Scientist: The target is a DUF1330 domain-containing protein, or possibly one domain of it, and the binder is a 90-residue helical miniprotein.

Target sequence: MSAYLIVDLDIHDMKSIEDYRSKALPLVAKAGGKLIAIDESPLELEGWIATNMLIIEFPDKDAIRQLFASPEYAPLAAQRQAAAASRIIAINGV

Starting binder: SEEAEKEAKKDVKFFKEFTFDLYGKLKDFAEKSDDVEALQDLGDEIMKAVKALAAKLKKKHKNNSRIRRKLALHTENRVKAVKKFLKANQ

Predicted starting complex, target first:
Amino acid sequence: MSAYLIVDLDIHDMKSIEDYRSKALPLVAKAGGKLIAIDESPLELEGWIATNMLIIEFPDKDAIRQLFASPEYAPLAAQRQAAAASRIIAINGV
Amino acid sequence: SEEAEKEAKKDVKFFKEFTFDLYGKLKDFAEKSDDVEALQDLGDEIMKAVKALAAKLKKKHKNNSRIRRKLALHTENRVKAVKKFLKANQ
């Protein structure tokens, strides 16, 4: 079953995040990732303080683990972490 | 109300754009100068300015706890980002 990467970025360096995204997109696609939601102003119904939200669908959690562990992604992760406060989890689909 | 929520969204957007600009100035200074003390002073002034704007906007939106909490989160994250940048450039 699919897995879903849920990303919330509180961005303080937008130019760097834009550069990060252009470089990370091919790696996400190669790992089988598909952007299915993006929302810069989520509707906060209960309990969440949300900023810039993304949901990316992957084939499974192992695809996500392999992407995050890859040497190609490591410098991009560092760039993202320097440009945004990141809260990221992965959950299974049904 | 719808008008109050619209104004709150506008103010949060303004806050974020203000802080993009300030962080950019911090990076630009670090690229052009080796003066660690001056870089520290600029970072301290930026953190102070971010906190001051947040306090002003929290007061303006005193009846909207959700917006006050969002401004607090953004402020905390900005202050942490500046401190991390300063440490990396010692």
């Amino acid at each position: 079953m699919s897995a879903y990467l849920i990303v919330d970025l509180d961005i303080h360096d937008m130019k760097s995040i834009e550069d990060y995204r252009s470089k990370a997109l091919p790696l996400v696609a190669k790992a089988g990732g598909k952007l299915i939601a993006i929302d810069e102003s989520p509707l906060e119904l209960e309990g969440w303080i949300a900023t810039n939200m993304l949901i990316i669908e992957f084939p499974d959690k192992d695809a996500i683990r392999q992407l995050f562990a890859s040497p190609e992604y490591a410098p991009l992760a560092a760039q993202r972490q320097a440009a945004a406060a990141s809260r990221i989890i992965a959950i299974n689909g049904v | 109300s719808e008008e109050a929520e619209k104004e709150a969204k506008k103010d949060v957007k303004f806050f974020k754009e203000f802080t993009f600009d300030l962080y950019g100035k911090l990076k630009d200074f670090a690229e052009k100068s080796d003066d660690v003390e001056a870089l520290q002073d600029l970072g301290d002034e930026i953190m102070k300015a971010v906190k001051a704007l947040a306090a002003k906007l929290k007061k303006k939106h005193k009846n909207n706890s959700r917006i006050r909490r969002k401004l607090a989160l953004h402020t905390e994250n900005r202050v942490k980002a500046v401190k991390k940048f300063l440490k990396a450039n010692q």

Where do they meet?

Colleague: On a stretch of the target running from D10 to M14, and a neighboring patch around E44, I49 and T51. From the binder's first helix, F20, Y23 and K27 cover target residues I11 to M14. From the third, H74, N77 and R78 surround target D10, while R66, R69, K70 and L73 face target E44 and I49. All structures and changes in binding here are computed, not measured.

Scientist: Taking the starting binder as the working design, what does K27H+A81F do?

Colleague: It is a far poorer predicted binder. K27 forms a salt bridge with target D13, and A81, on the third helix, rests against target H12. Histidine is mostly uncharged and phenylalanine needs much more room, so either could be responsible. The variant has no reliable placement on the target.

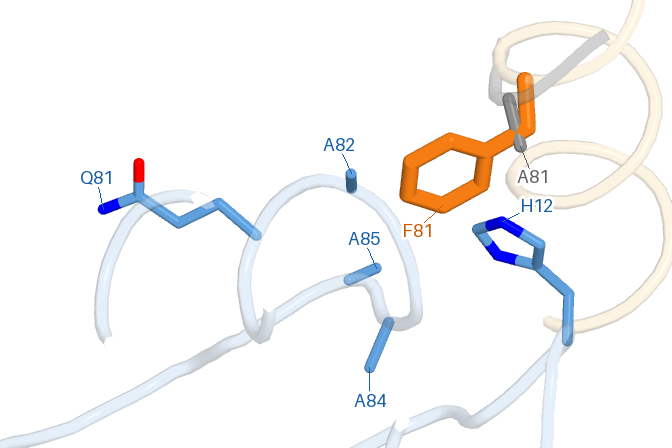
A81F near target H12 and A85, with the old side chain gray, the new one orange and target residues blue. Only one of the repeated predictions is pictured each time, with dashes for its possible hydrogen bonds; the text goes by what most predictions agree on, which may be fewer bonds.

Scientist: How about K16N+K70N?

Colleague: That is computed to be strongly unfavorable, and the complex becomes uncertain. K16, on the first helix, has no stable contact here, but K70 pairs with target E44 and hydrogen-bonds to the backbone of target A50. Short, neutral asparagine probably cannot do both, though K70N is not tested alone.

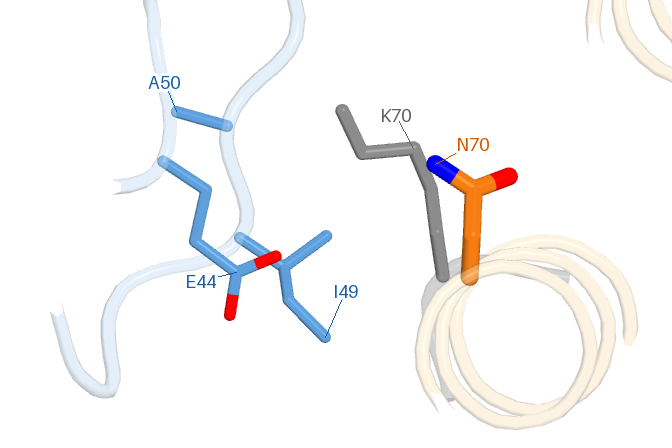
K70N with target E44, I49 and A50.

Scientist: And Y23H+A81H?

Colleague: A large predicted loss, with no dependable binding arrangement. Y23 lies against target H12 and D13, and A81 also touches that H12. Shrinking one neighbor of the target histidine while enlarging another may spoil the fit around it.

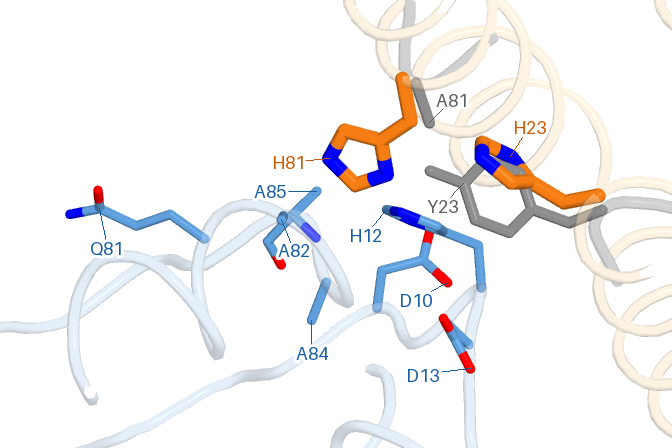
Y23H+A81H around target H12 and D13.

Scientist: What happens with R78Q?

Colleague: It is predicted to diminish binding. R78 makes a salt bridge to target D10, hydrogen-bonds to the backbone of target I11 and leans on target H12. Glutamine only grazes I11 and H12, and the binder's H74 loses touch with target T51. Arginine's reach and charge both seem useful here.

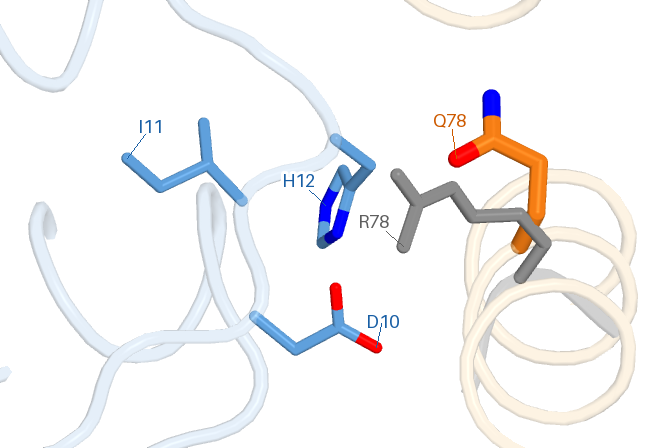
R78Q with target D10, I11 and H12.

Scientist: What about T19A+F20L+R78M?

Colleague: The predicted loss is large, and no convincing complex emerges. T19 only brushes target H12, but F20 covers target I11, H12 and M14, and leucine offers less surface. Methionine cannot reproduce R78's salt bridge to target D10. Their separate shares are unknown.

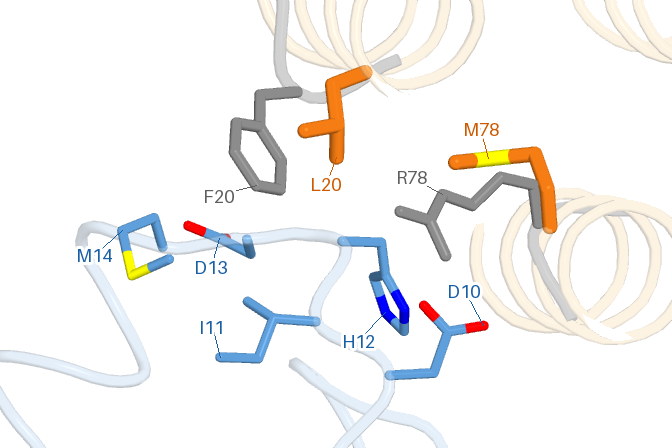
F20L+R78M beside target residues D10 to M14.

Scientist: Does R69N change anything?

Colleague: Predicted binding is about the same. R69 rests against target I49, whereas asparagine hardly reaches it, so that contact appears to contribute little. The working design keeps R69.

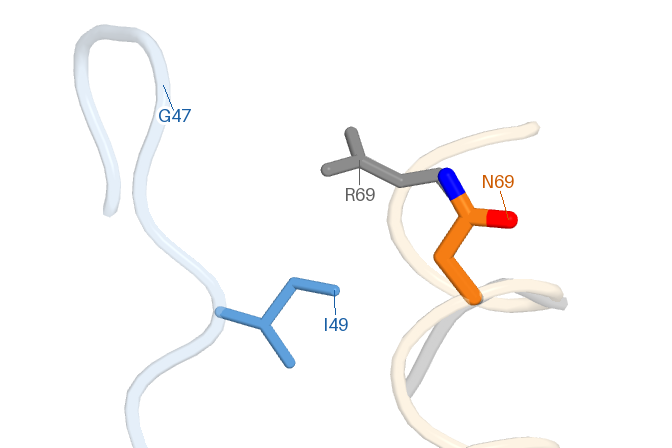
R69N near target G47 and I49.

Scientist: How does K70Y+A81L fare?

Colleague: It is a much poorer predicted binder, with no trustworthy position on the target. Tyrosine removes the charge that K70 offers target E44, and leucine adds bulk beside target H12. Either could disturb the third helix's fit.

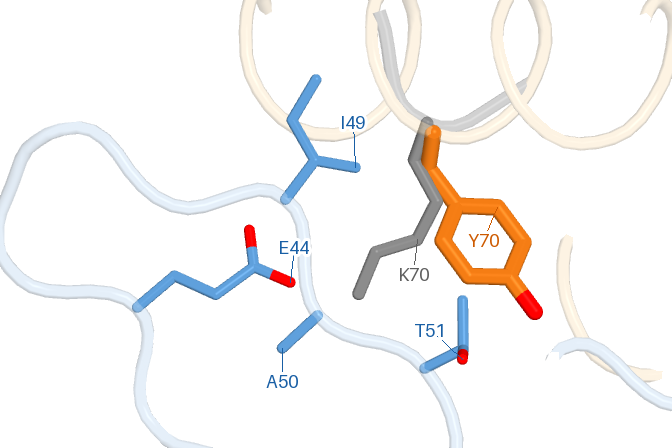
K70Y with target E44, I49, A50 and T51.

Scientist: And N77V+A81V?

Colleague: This pair is predicted to diminish binding sharply, leaving the interface unresolved. N77 hydrogen-bonds to target D10 and touches target A85. Valine cannot form that bond, and its branched shape suits helices poorly, which could matter at both positions.

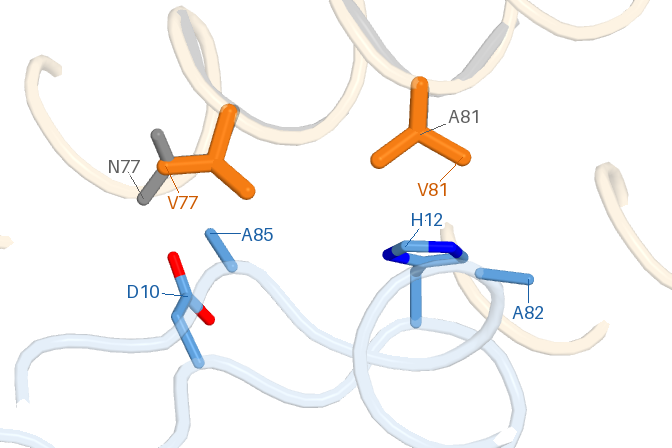
N77V+A81V near target D10, H12 and A85.

Scientist: What does G24E+K58I+K70R do?

Colleague: It is a better predicted binder and becomes the working design. G24, on the first helix, has no stable contact, whereas E24 reaches target K15 and forms a salt bridge. R70 keeps the hydrogen bond to the target A50 backbone and lies against target I49. It gives up the salt bridge to target E44, but the binder's R69 takes that over. K27 also settles against target D13. Position 58, on the second helix, makes no lasting contact either way. The new charge pairing may help, but no single replacement can claim the credit.

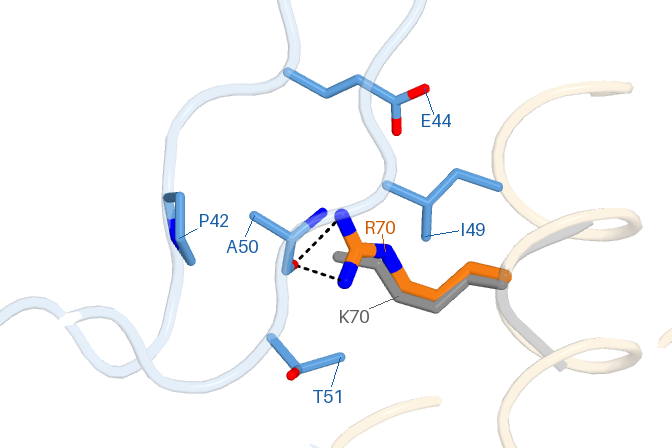
K70R with target P42, E44, I49 and A50.

Scientist: On that background, what about R66Y+N77L?

Colleague: It is computed to be highly unfavorable, and the binder's placement is unclear. R66 touches target E44 and hydrogen-bonds to its backbone, where a rigid ring may fit poorly. Leucine, like valine earlier, cannot replace N77's hydrogen bond to target D10.

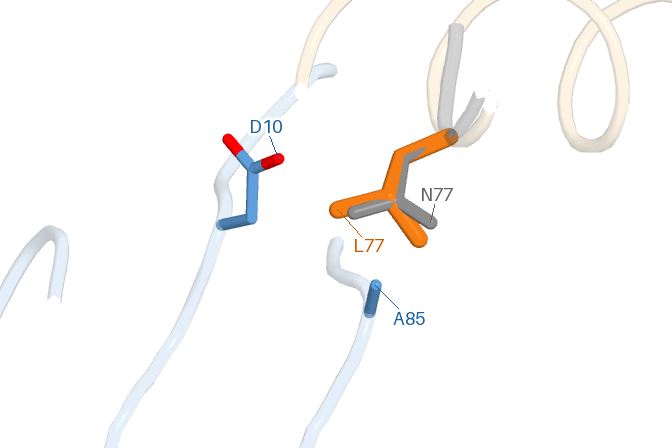
N77L with target D10 and A85.

Scientist: How about Y23H+K27Y+R78F?

Colleague: That gives a large predicted loss and no credible complex. It removes the positive charges paired with target D13 and D10, and shrinks the ring lying against target H12. Aromatic side chains are probably poor partners for those aspartates, though the effects cannot be separated.

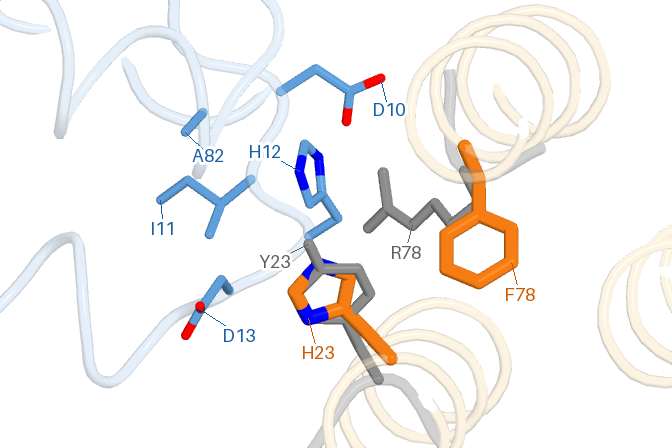
Y23H+R78F near target D10, I11, H12 and D13.

Scientist: What does L73N do?

Colleague: It alone makes a far poorer predicted binder. L73 sits against target I49, one hydrophobic side chain on another. With a polar amide there, no reliable arrangement is found, which suggests this contact helps anchor the third helix.

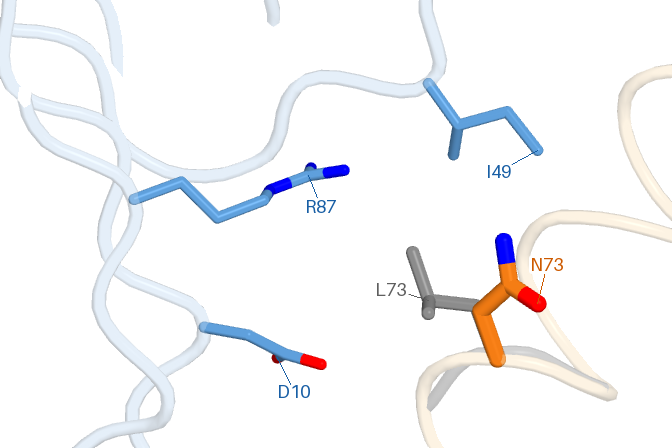
L73N with target D10, I49 and R87.

Scientist: And F20Y?

Colleague: F20Y is predicted to boost binding, so it joins the working design. Tyrosine keeps the ring against target I11 and M14 but no longer touches target H12. Its hydroxyl shows no new hydrogen bond, so the contacts do not explain the gain.

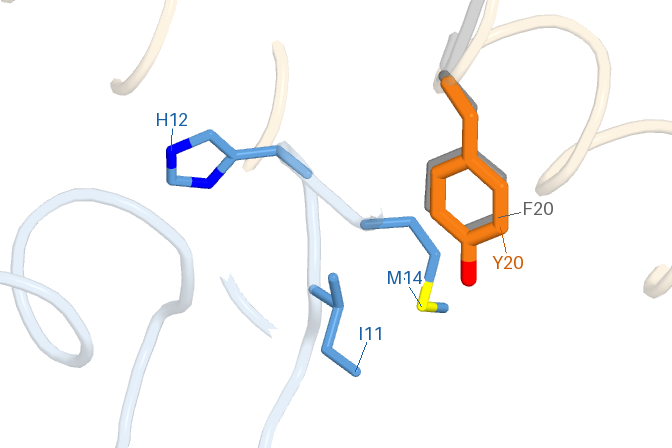
F20Y with target I11, H12 and M14.

Scientist: What happens with R70M+N77H?

Colleague: The predicted loss is large, with the complex poorly defined. Methionine might still cover target I49, but cannot supply R70's hydrogen bond to the target A50 backbone. Histidine can form hydrogen bonds, yet may not match N77's geometry at target D10.

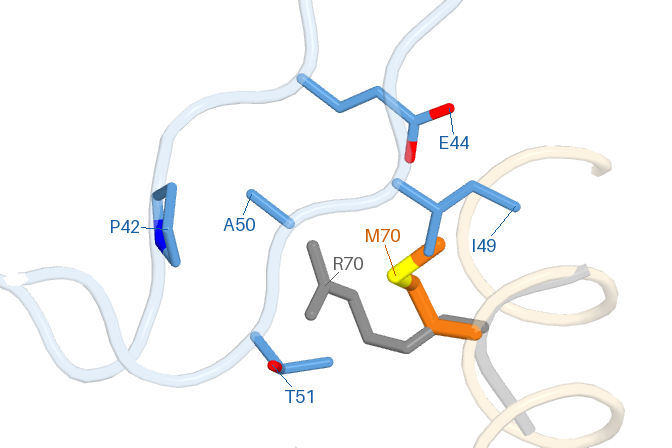
R70M with target E44, I49 and A50.

Scientist: How about E17Q?

Colleague: It is computed to be roughly neutral. Neither side chain at this first-helix position contacts the target consistently, so the charge seems unimportant. E17 stays.

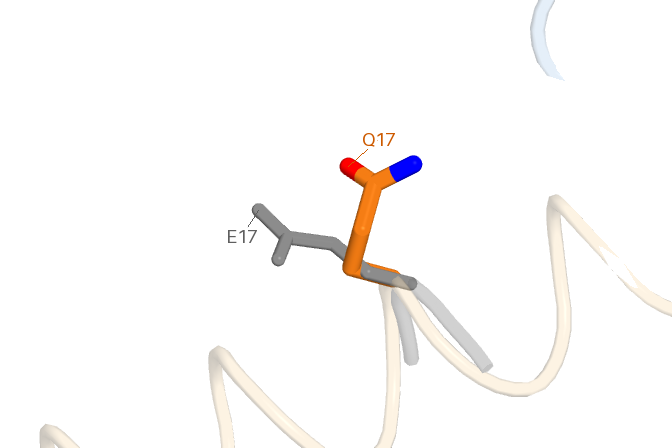
E17Q, with no target residue close enough to be drawn.

Scientist: And Y20H+R66N+R69K?

Colleague: Together they are predicted to diminish binding greatly. The histidine at binder position 20 lies against target H12 and D13 instead of I11 and M14. N66 only skims target E44 and I49, without R66's backbone hydrogen bond, and N77 loses its close fit against target D10. K69 preserves both the salt bridge to target E44 and the contact with I49. Leaving the hydrophobic I11 and M14 is a plausible cause, but it is not isolated.

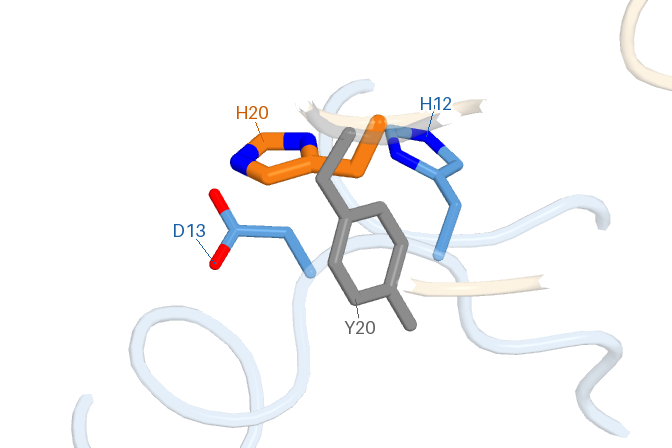
Y20H with target H12 and D13.

Scientist: What does R66A+E76R do?

Colleague: It brings a predicted gain, and both replacements enter the working design. Alanine still touches target E44 without the backbone hydrogen bond, so that bond appears dispensable. Position 76, on the third helix, has no stable contact before or after. Elsewhere, the binder's K16 gains a hydrogen bond to target N52. A small shift in seating, or more positive charge near an acidic surface at position 76, might help, but the contacts do not settle it.

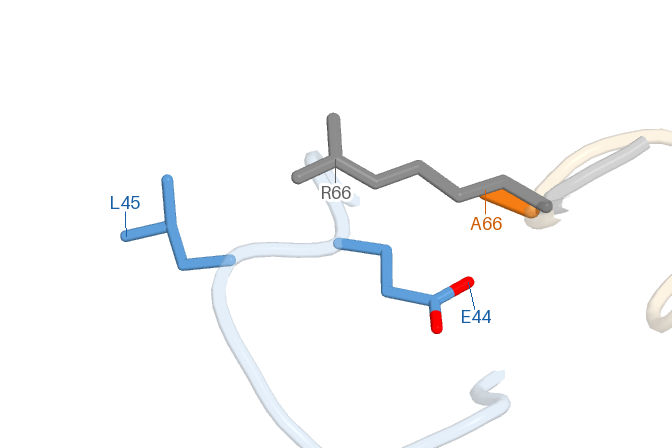
R66A with target E44 and L45.

Scientist: What about E24L?

Colleague: It is computed to be very unfavorable. In the working design, E24 lies against target K15, now without a clear salt bridge, and close to the like charge of target D13. Leucine would remove that repulsion, yet no dependable complex results. A bulky hydrophobic group may be ill suited between these charged residues.

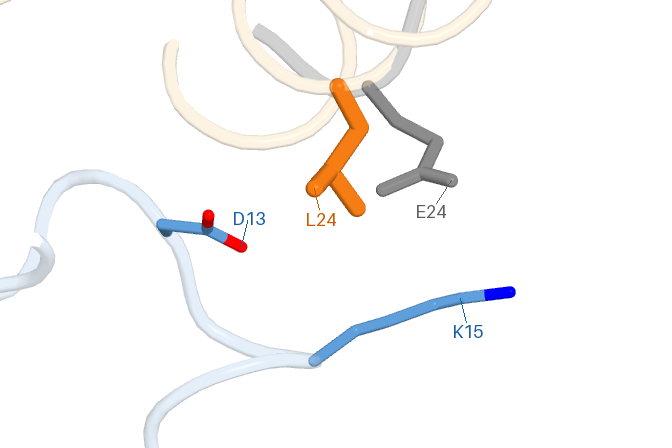
E24L with target D13 and K15.

Scientist: And Y23F+E24G+S65P?

Colleague: That is a poorer predicted binder. F23 keeps tyrosine's contacts with target H12 and D13, but G24 no longer reaches target K15. Position 65 has no lasting target contact, though proline could alter the third helix. The binder's Y20 picks up target H12, while its K9 and K27 ease away from target S41 and D13, respectively. The cause is not isolated. Still, glycine at 24 does less harm here than leucine alone, suggesting that leucine's problem goes beyond a missing contact.

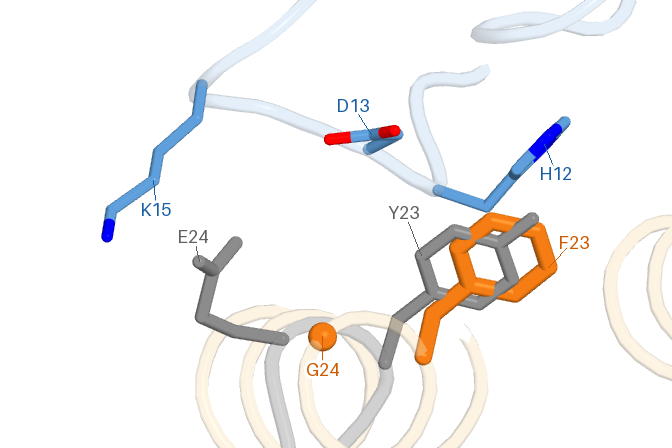
Y23F+E24G with target H12, D13 and K15.

Scientist: Which design comes out best overall?

Colleague: The working design, carrying F20Y+G24E+K58I+R66A+K70R+E76R. It is a far better predicted binder than the start, and its modelled interface is confident.

Final binder: SEEAEKEAKKDVKFFKEFTYDLYEKLKDFAEKSDDVEALQDLGDEIMKAVKALAAKLIKKHKNNSAIRRRLALHTRNRVKAVKKFLKANQ

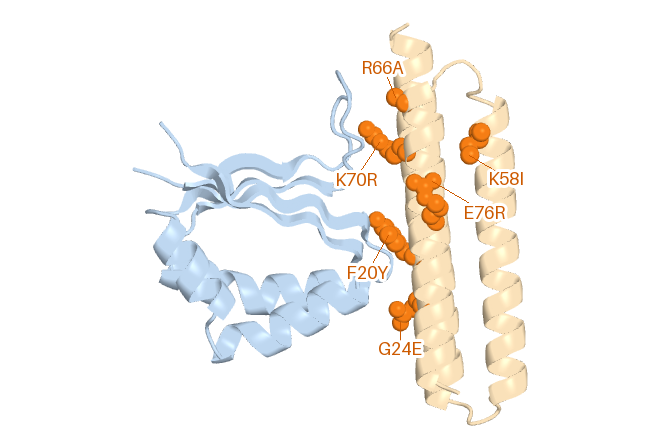
The final complex, with the target pale blue, the binder pale orange and side chains that differ from the start as orange spheres.

Scientist: So what does this target want from a binder?

Colleague: The predictions favor polar partners for its aspartates and hydrophobic cover for its isoleucines. On the third helix, single replacements support leucine at 73 against target I49 and arginine at 78 against target D10. H74 and N77 also hydrogen-bond to D10, although H74 is never varied and N77 changes only in combinations. R70 bonds to the target backbone, at P42 in the final model, R69 pairs with target E44, and alanine suffices at 66.

On the first helix, they favor tyrosine at 20 over target I11 and M14, a large aromatic ring at 23 against target H12, glutamate at 24 beside target K15, and lysine at 27 for target D13. K16 adds hydrogen bonds to target N52 and the E40 backbone.

They argue against asparagine at 73, leucine at 24 and removing the positive charge at 78. Every design that enlarges A81, replaces N77 or K27, or neutralizes position 70 is also a much poorer predicted binder, but each carries other replacements, so those cautions are less certain.